Mutating a minibinder against Psychrobacillus lactate dehydrogenase

The surface covered by the binder combined a helical stretch of the target with neighbouring strands and loops. It offered nonpolar side chains for packing, polar groups for hydrogen bonds, and several acidic residues. The target was lactate dehydrogenase from Psychrobacillus, although the sequence used may represent only one domain.

Target sequence: MEILLNRLHEGIEYLTSQGKQVTLIRMNPDIFESLTQDELSNVETTINAATVFGVPMEADENVEKYEFIISRPLN

Starting minibinder, 72 residues: SYSKKEVKLYIRYKFRLMRIYFRYGIDNEKAIAEAAEAEKAEAIKEEPEHADRMFDLALANSREEMEARAAQ

This is the structural model for those sequences.
């Protein structure tokens, strides 16, 4: 779990450093469930929504691990 | 509003229920109900303070979600 959180955080920071905004993380349902089952300070959940490092996340069976969705690439 | 533990349990039960729906298909209501009842009994044994309420919420919402996905 800690390795996964580190990879997500590093991915978000890298894309942000490139001038991109990560607007959503889509992930395999098993990963989504695992992130929501521990008391992780970087994962916030309600009945209707979930975020990791402040970025919305969603479960999707068609995703093998996770994908970053970005809104505006620079150059 | 719901506590962090209640939300955690809700998500856990929702995913268990969605797996039941995928196993049997939404039209097999009897098999789904029987499997969901067994899962609820286990959830109550695991978390007697919260499971009844949170499982019922997850059951209602998972039915709606599966019906919406089948309509696509």
């Amino acid at each position: 779990m800690e390795i996964l959180l580190n990879r997500l955080h590093e991915g978000i920071e890298y894309l942000t450093s490139q001038g991109k905004q990560v607007t959503l993380i889509r992930m395999n349902p098993d990963i989504f469930e695992s992130l929501t089952q521990d008391e992780l300070s970087n994962v916030e959940t309600t009945i209707n929504a979930a975020t990791v490092f402040g970025v919305p996340m969603e479960a999707d069976e068609n995703v093998e691990k996770y994908e970053f969705i970005i809104s505006r690439p620079l150059n | 509003s719901y506590s962090k533990k209640e939300v955690k349990l809700y998500i856990r039960y929702k995913f268990r229920l969605m797996r039941i729906y995928f196993r049997y298909g939404i039209d097999n209501e009897k098999a789904i109900a029987e499997a969901a009842e067994a899962e609820k009994a286990e959830a109550i044994k695991e978390e007697p303070e919260h499971a009844d309420r949170m499982f019922d919420l997850a059951l209602a919402n998972s039915r709606e979600e599966m019906e919406a996905r089948a309509a696509q």

At the start, the binder's first helix supplied most of the interface. Its Val7, Tyr10 and Ile11, with Tyr2 from a loop, lay along target residues Thr45 to Ile47. Binder Lys8 and Arg12 hydrogen-bonded to target Gln37, binder Phe15 covered a patch around target Phe32, and binder Arg19 and Arg69 formed salt bridges. All structures and effects on binding described here came from computation, and none was measured in an experiment.

1. N61D, in the binder's third helix, was predicted to impair binding relative to the starting design. Asn61 had made no steady contact with the target, and the mutant could not be placed with confidence. An added negative charge may have been unwelcome against an acidic surface, but the contacts did not explain the result.

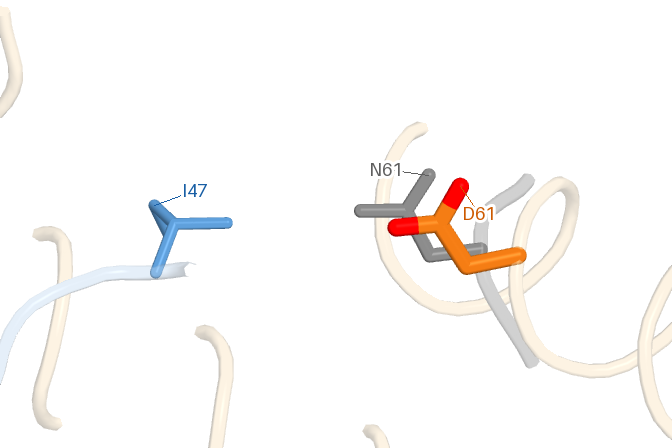
Binder mutation N61D is shown with target Ile47, the old side chain in gray, the new one in orange and the target residue in blue. In every panel, a dashed line is a polar contact in that particular model; a bond that most other predictions lack is treated as absent in the text.

2. I11Y, in the first helix, was expected to leave binding about the same, and was not kept. Ile11 had rested against target Thr36 and Thr45. Tyrosine retained these contacts, reached Phe32 and Thr46, and hydrogen-bonded to the target backbone at Thr46 and Ala49. Elsewhere, binder Arg69 lost its salt bridge to target Glu61, which may have offset the gains.

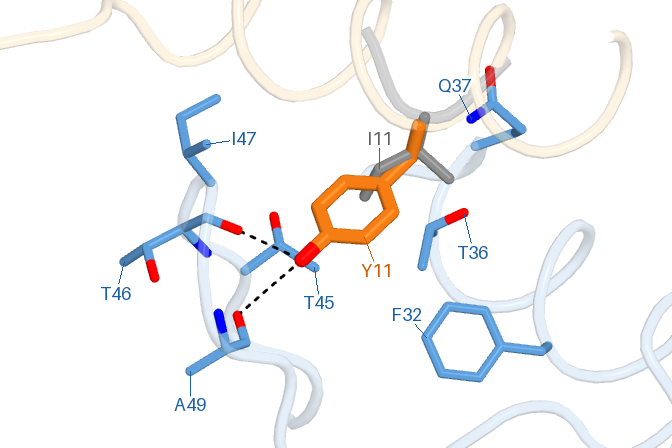
Binder mutation I11Y is shown with target Phe32, Thr36, Thr45, Thr46 and Ala49.

3. The R19Y mutant was predicted to bind more weakly. Arg19, on the first helix, had formed salt bridges with target Asp30 and Glu33. Neutral tyrosine cannot replace that charge pairing, a plausible cause of the loss, although the mutant's position on the target was uncertain.

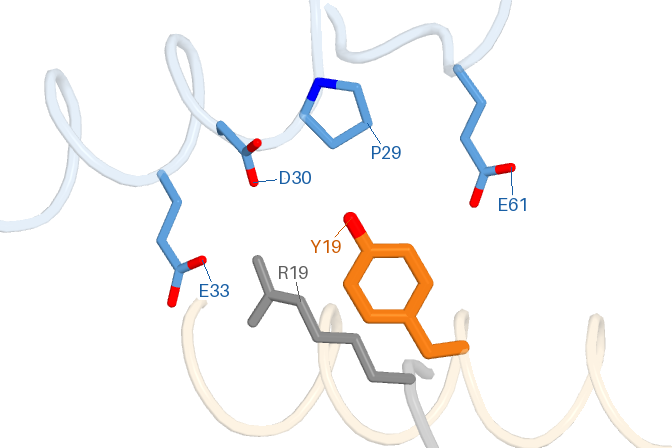
Binder mutation R19Y appears with target Pro29, Asp30, Glu33 and Glu61.

4. R12L was expected to hurt binding. Arg12 had reached from the first helix to hydrogen-bond with target Gln37, which a leucine side chain cannot do. That bond or the positive charge may have mattered, but no reliable model of the mutant complex emerged.

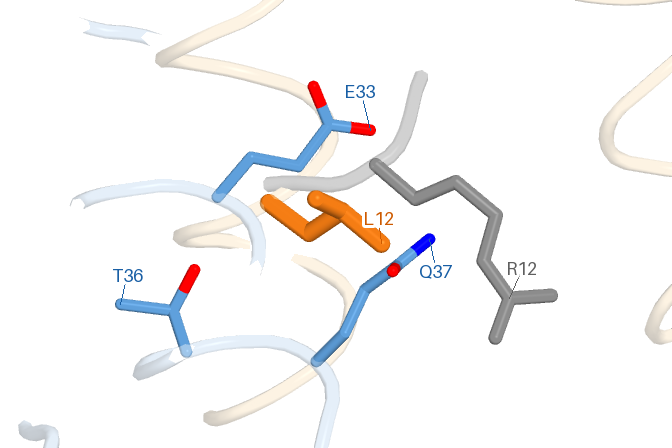
Target Glu33, Thr36 and Gln37 are drawn with binder mutation R12L.

5. I11L was predicted to impair binding. Leucine matches isoleucine in size but branches farther from the backbone, so it may have fitted less well against target Thr36 and Thr45. The mutant's placement was too doubtful to confirm this.

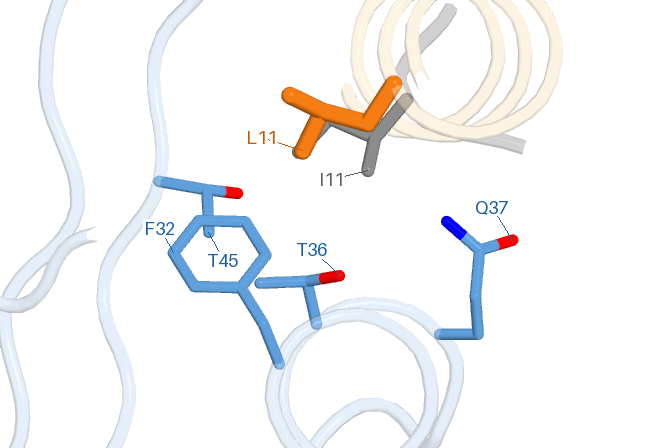
Binder mutation I11L is shown with target Phe32, Thr36, Gln37 and Thr45.

6. With V7I, the binder was predicted to bind more weakly. Val7, early in the first helix, had sat against the target strand at Thr45 and Thr46. There may have been little room for an extra carbon, though the isoleucine's contacts could not be assigned reliably.

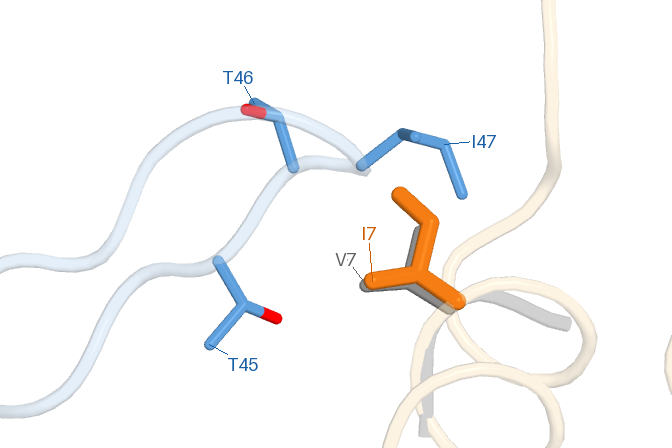
Binder mutation V7I appears with target Thr45, Thr46 and Ile47.

7. K8H was expected to hurt, leaving the starting design as the running best. Lys8, in the first helix, had lain against target Gln37, with hydrogen bonds involving the backbone of each residue. Shorter, stiffer and mostly neutral, histidine probably suited this arrangement poorly, but how the mutant sat on the target remained unclear.

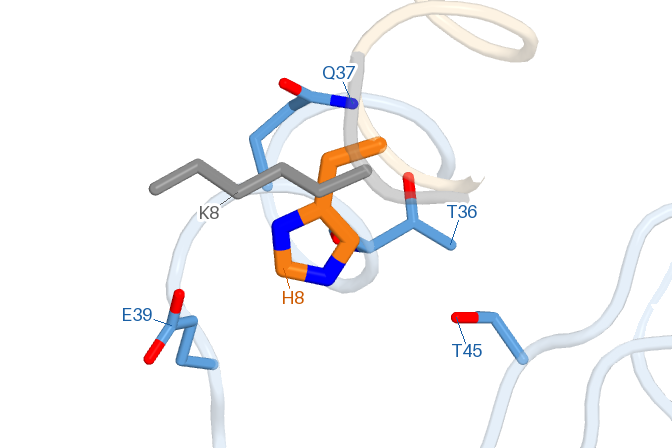
Target Thr36, Gln37, Glu39 and Thr45 are drawn with binder mutation K8H.

8. F15V was predicted to improve binding, and the mutant became the running best. Phe15, midway along the first helix, had touched target Pro29, Phe32, Glu33 and Ala59, and valine kept all but Ala59. Meanwhile, binder Ile11 gained contact with target Phe32, and binder Met18 with target Ala59 and Glu61. Removing the bulky ring may have let the rest of the helix settle against the target.

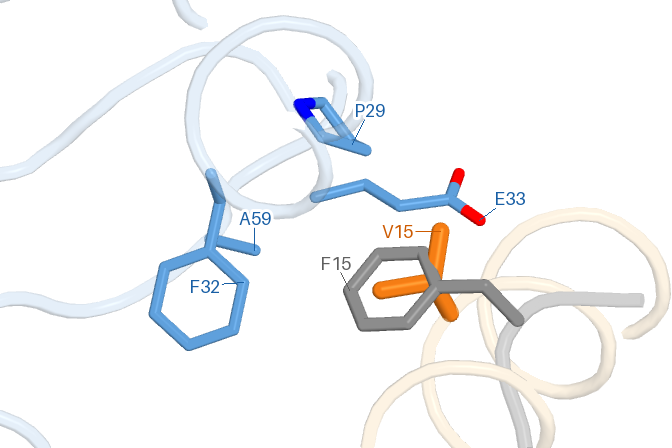
Binder mutation F15V is shown with target Pro29, Phe32, Glu33 and Ala59.

9. The I11S mutant was predicted to bind more weakly than the new running best. Isoleucine had packed against target Phe32, Thr36 and Thr45, whereas serine only grazed Thr36, Gln37 and Thr45. A small polar side chain probably left this partly nonpolar site underfilled.

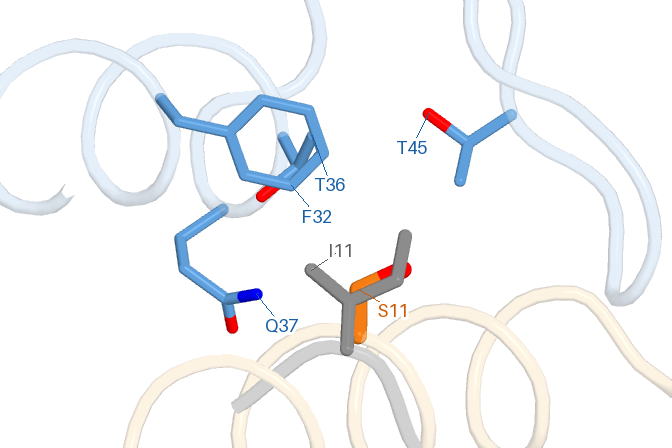
Binder mutation I11S appears with target Phe32, Thr36, Gln37 and Thr45.

10. I11W was expected to help, and was carried forward with F15V. Like isoleucine, tryptophan touched target Phe32 and Thr45, but it traded Thr36 for Ala49 and Ala50 and hydrogen-bonded to the backbone of Thr46. Binder Met18 lost contact with target Glu61. The indole's broad face and NH donor seemed to suit a site with both nonpolar groups and accessible backbone. Tyrosine had offered similar chemistry without a gain, so ring shape, or the presence of Phe15 in that mutant, may also have mattered.

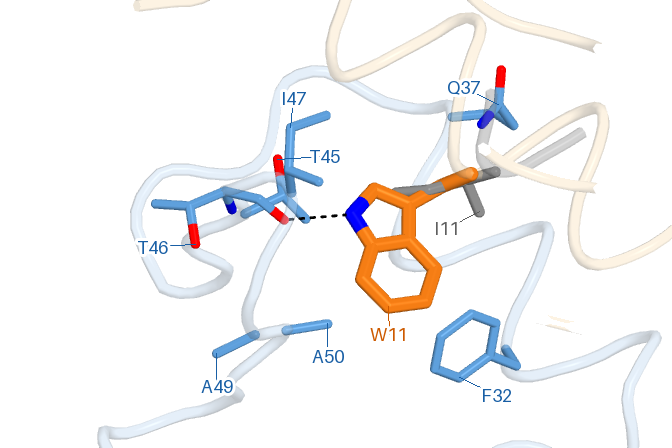
Target Phe32, Thr45, Thr46, Ala49 and Ala50 are drawn with binder mutation I11W.

11. V15F, restoring the original residue, was predicted to impair binding greatly. In the running best, Val15 touched target Phe32. Phenylalanine also reached Glu33, but binder Val7 lost contact with target Ile47, and binder Met18 with target Ala59. The ring may have propped the helix away, especially with bulky Trp11 one turn along, so that a local gain in contact came at a wider cost.

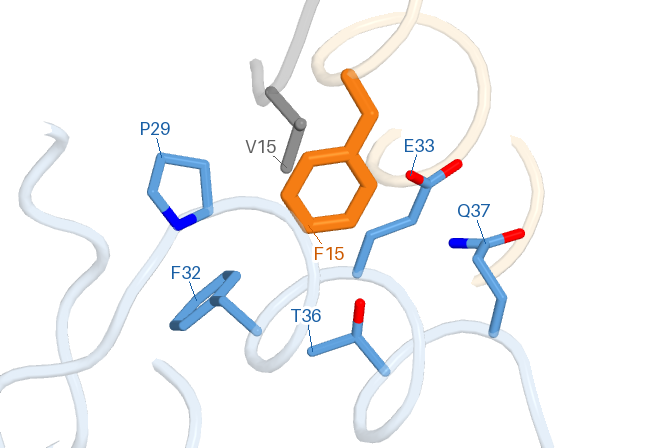
Binder mutation V15F is shown with target Pro29, Phe32 and Glu33.

12. With R19V, the binder was predicted to bind far more weakly. Arg19's salt bridge to target Asp30 gave way to valine packing against Pro29. Together with R19Y, this suggested that the position needed a long, positively charged side chain to meet the acidic target helix.

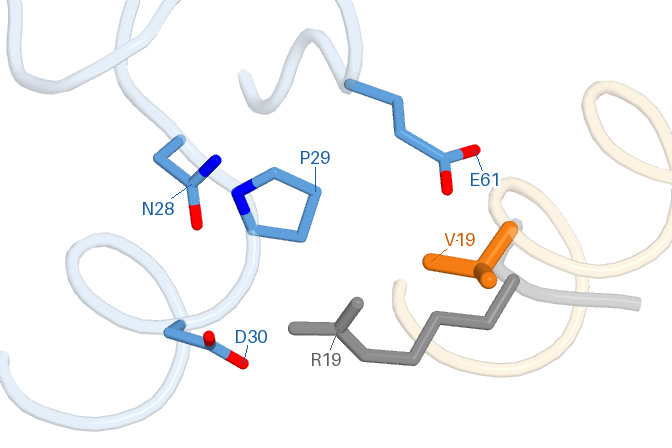
Binder mutation R19V appears with target Asn28, Pro29, Asp30 and Glu61.

13. K8E was expected to hurt severely. Lysine's packing and hydrogen bonds with target Gln37 disappeared, and glutamate merely brushed that residue. A new contact between binder Lys4 and target Glu39 did not make up the difference. Reversing the charge near an acidic surface probably added to the cost.

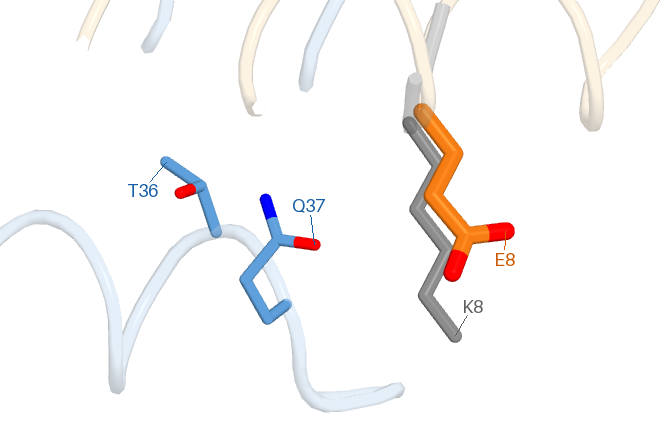
Target Thr36 and Gln37 are drawn with binder mutation K8E.

14. Y2F, in the loop before the first helix, was predicted to make little difference to binding and was not adopted. Both rings lay against target Ile47, suggesting that the tyrosine hydroxyl contributed little.

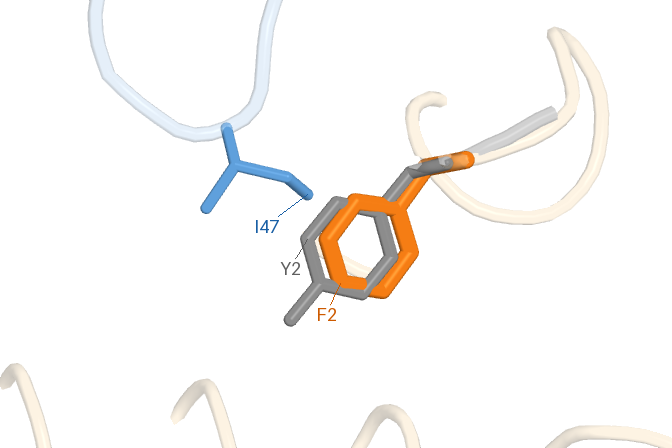
Binder mutation Y2F is shown with target Ile47.

15. The M18F mutant was predicted to bind about as tightly as the running best, which stayed in place. At this first-helix position, methionine and phenylalanine both touched target Ala59. Either nonpolar side chain apparently sufficed, and the ring found no new partner.

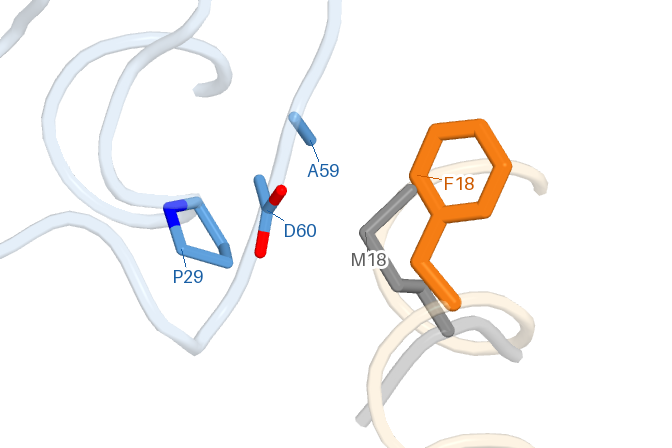
Binder mutation M18F appears with target Pro29, Ala59 and Asp60.

16. F22L, late in the first helix, was predicted to impair binding. Leucine preserved phenylalanine's contact with target Glu61, while binder Met18 gained target Pro29 and binder Val7 lost target Ile47. The local contact did not explain the outcome, though the distant changes hinted that the helix had shifted.

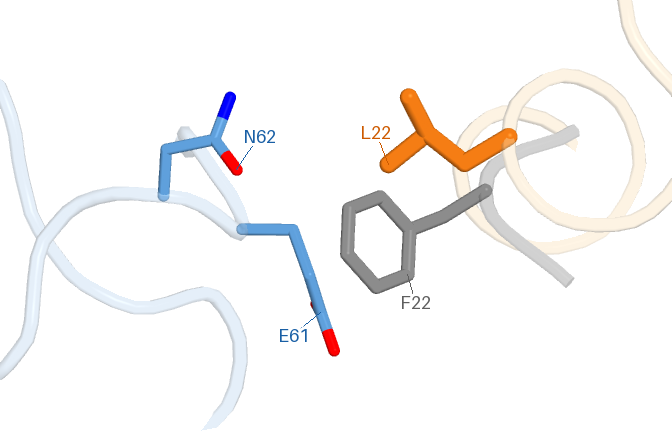
Target Glu61 and Asn62 are drawn with binder mutation F22L.

17. N61F was expected neither to help nor to hurt, and was set aside. Asparagine and phenylalanine alike only skimmed target Ile47. This third-helix position seemed too peripheral for added nonpolar surface to be useful.

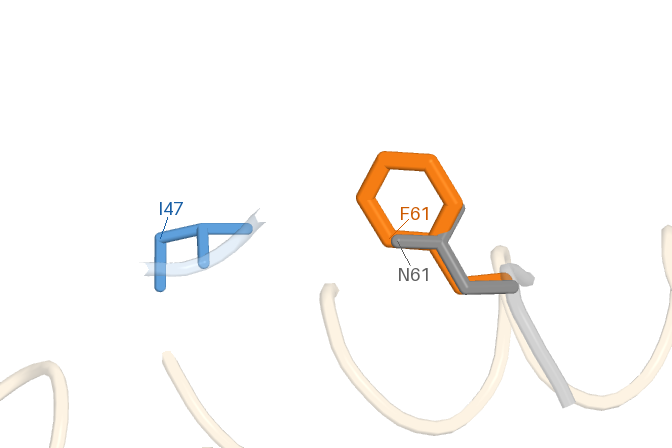
Binder mutation N61F is shown with target Ile47.

18. The K14Y mutant was predicted to bind more tightly and became the running best. Neither lysine nor tyrosine made steady target contact from this first-helix position. However, binder Arg69 gained a salt bridge to target Asp60 and a hydrogen bond to the backbone of target Ala59, while binder Met18 lost its contact with Ala59. The benefit was presumably indirect, perhaps through altered packing between the binder's helices.

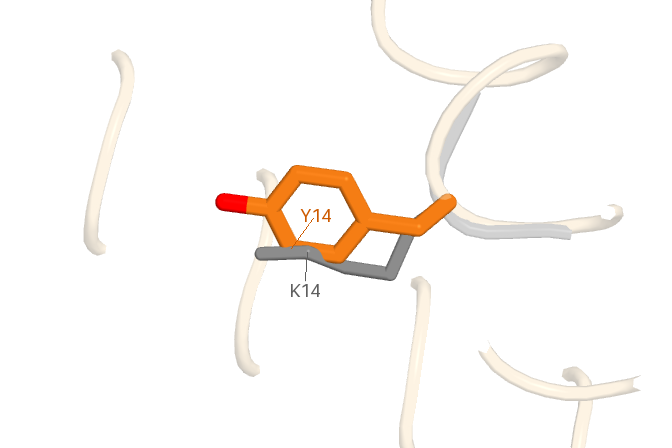
Binder mutation K14Y is shown with no target residue close enough to be drawn.

The best design overall carried I11W+K14Y+F15V and was predicted to bind far more tightly than the starting design, with a confidently modelled interface.

Final sequence: SYSKKEVKLYWRYYVRLMRIYFRYGIDNEKAIAEAAEAEKAEAIKEEPEHADRMFDLALANSREEMEARAAQ

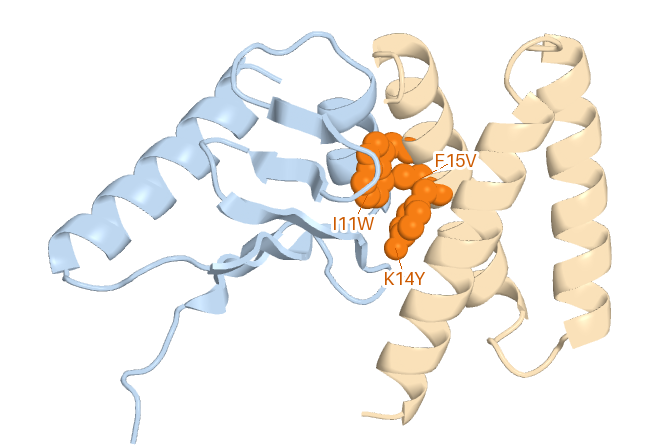
The whole final complex is shown with the target in pale blue, the binder in pale orange and the side chains of I11W+K14Y+F15V as orange spheres.

Against this target, the predictions favored a helix pairing a large side chain with a small one. Binder Trp11 covered target Phe32, Thr36, Thr45, Ala49 and Ala50 and hydrogen-bonded to the Thr46 backbone, while compact Val15 met target Phe32 and Glu33. Long basic side chains were preferred nearby: binder Lys8 and Arg12 at target Gln37, and binder Arg19 at target Asp30 and Glu33.

At one end of the interface, binder Val7 and aromatic rings at positions 2 and 10 covered target Ile47. At the other, binder Phe22 was preferred to leucine against target Glu61. Binder Tyr14 was favored without steady contact of its own, and in the final model binder Arg69 paired with target Glu58 and Asp60. The predictions argued against a bulky ring at binder position 15, serine or leucine at 11, isoleucine at 7, aspartate at 61, and giving up the basic side chain at 8, 12 or 19.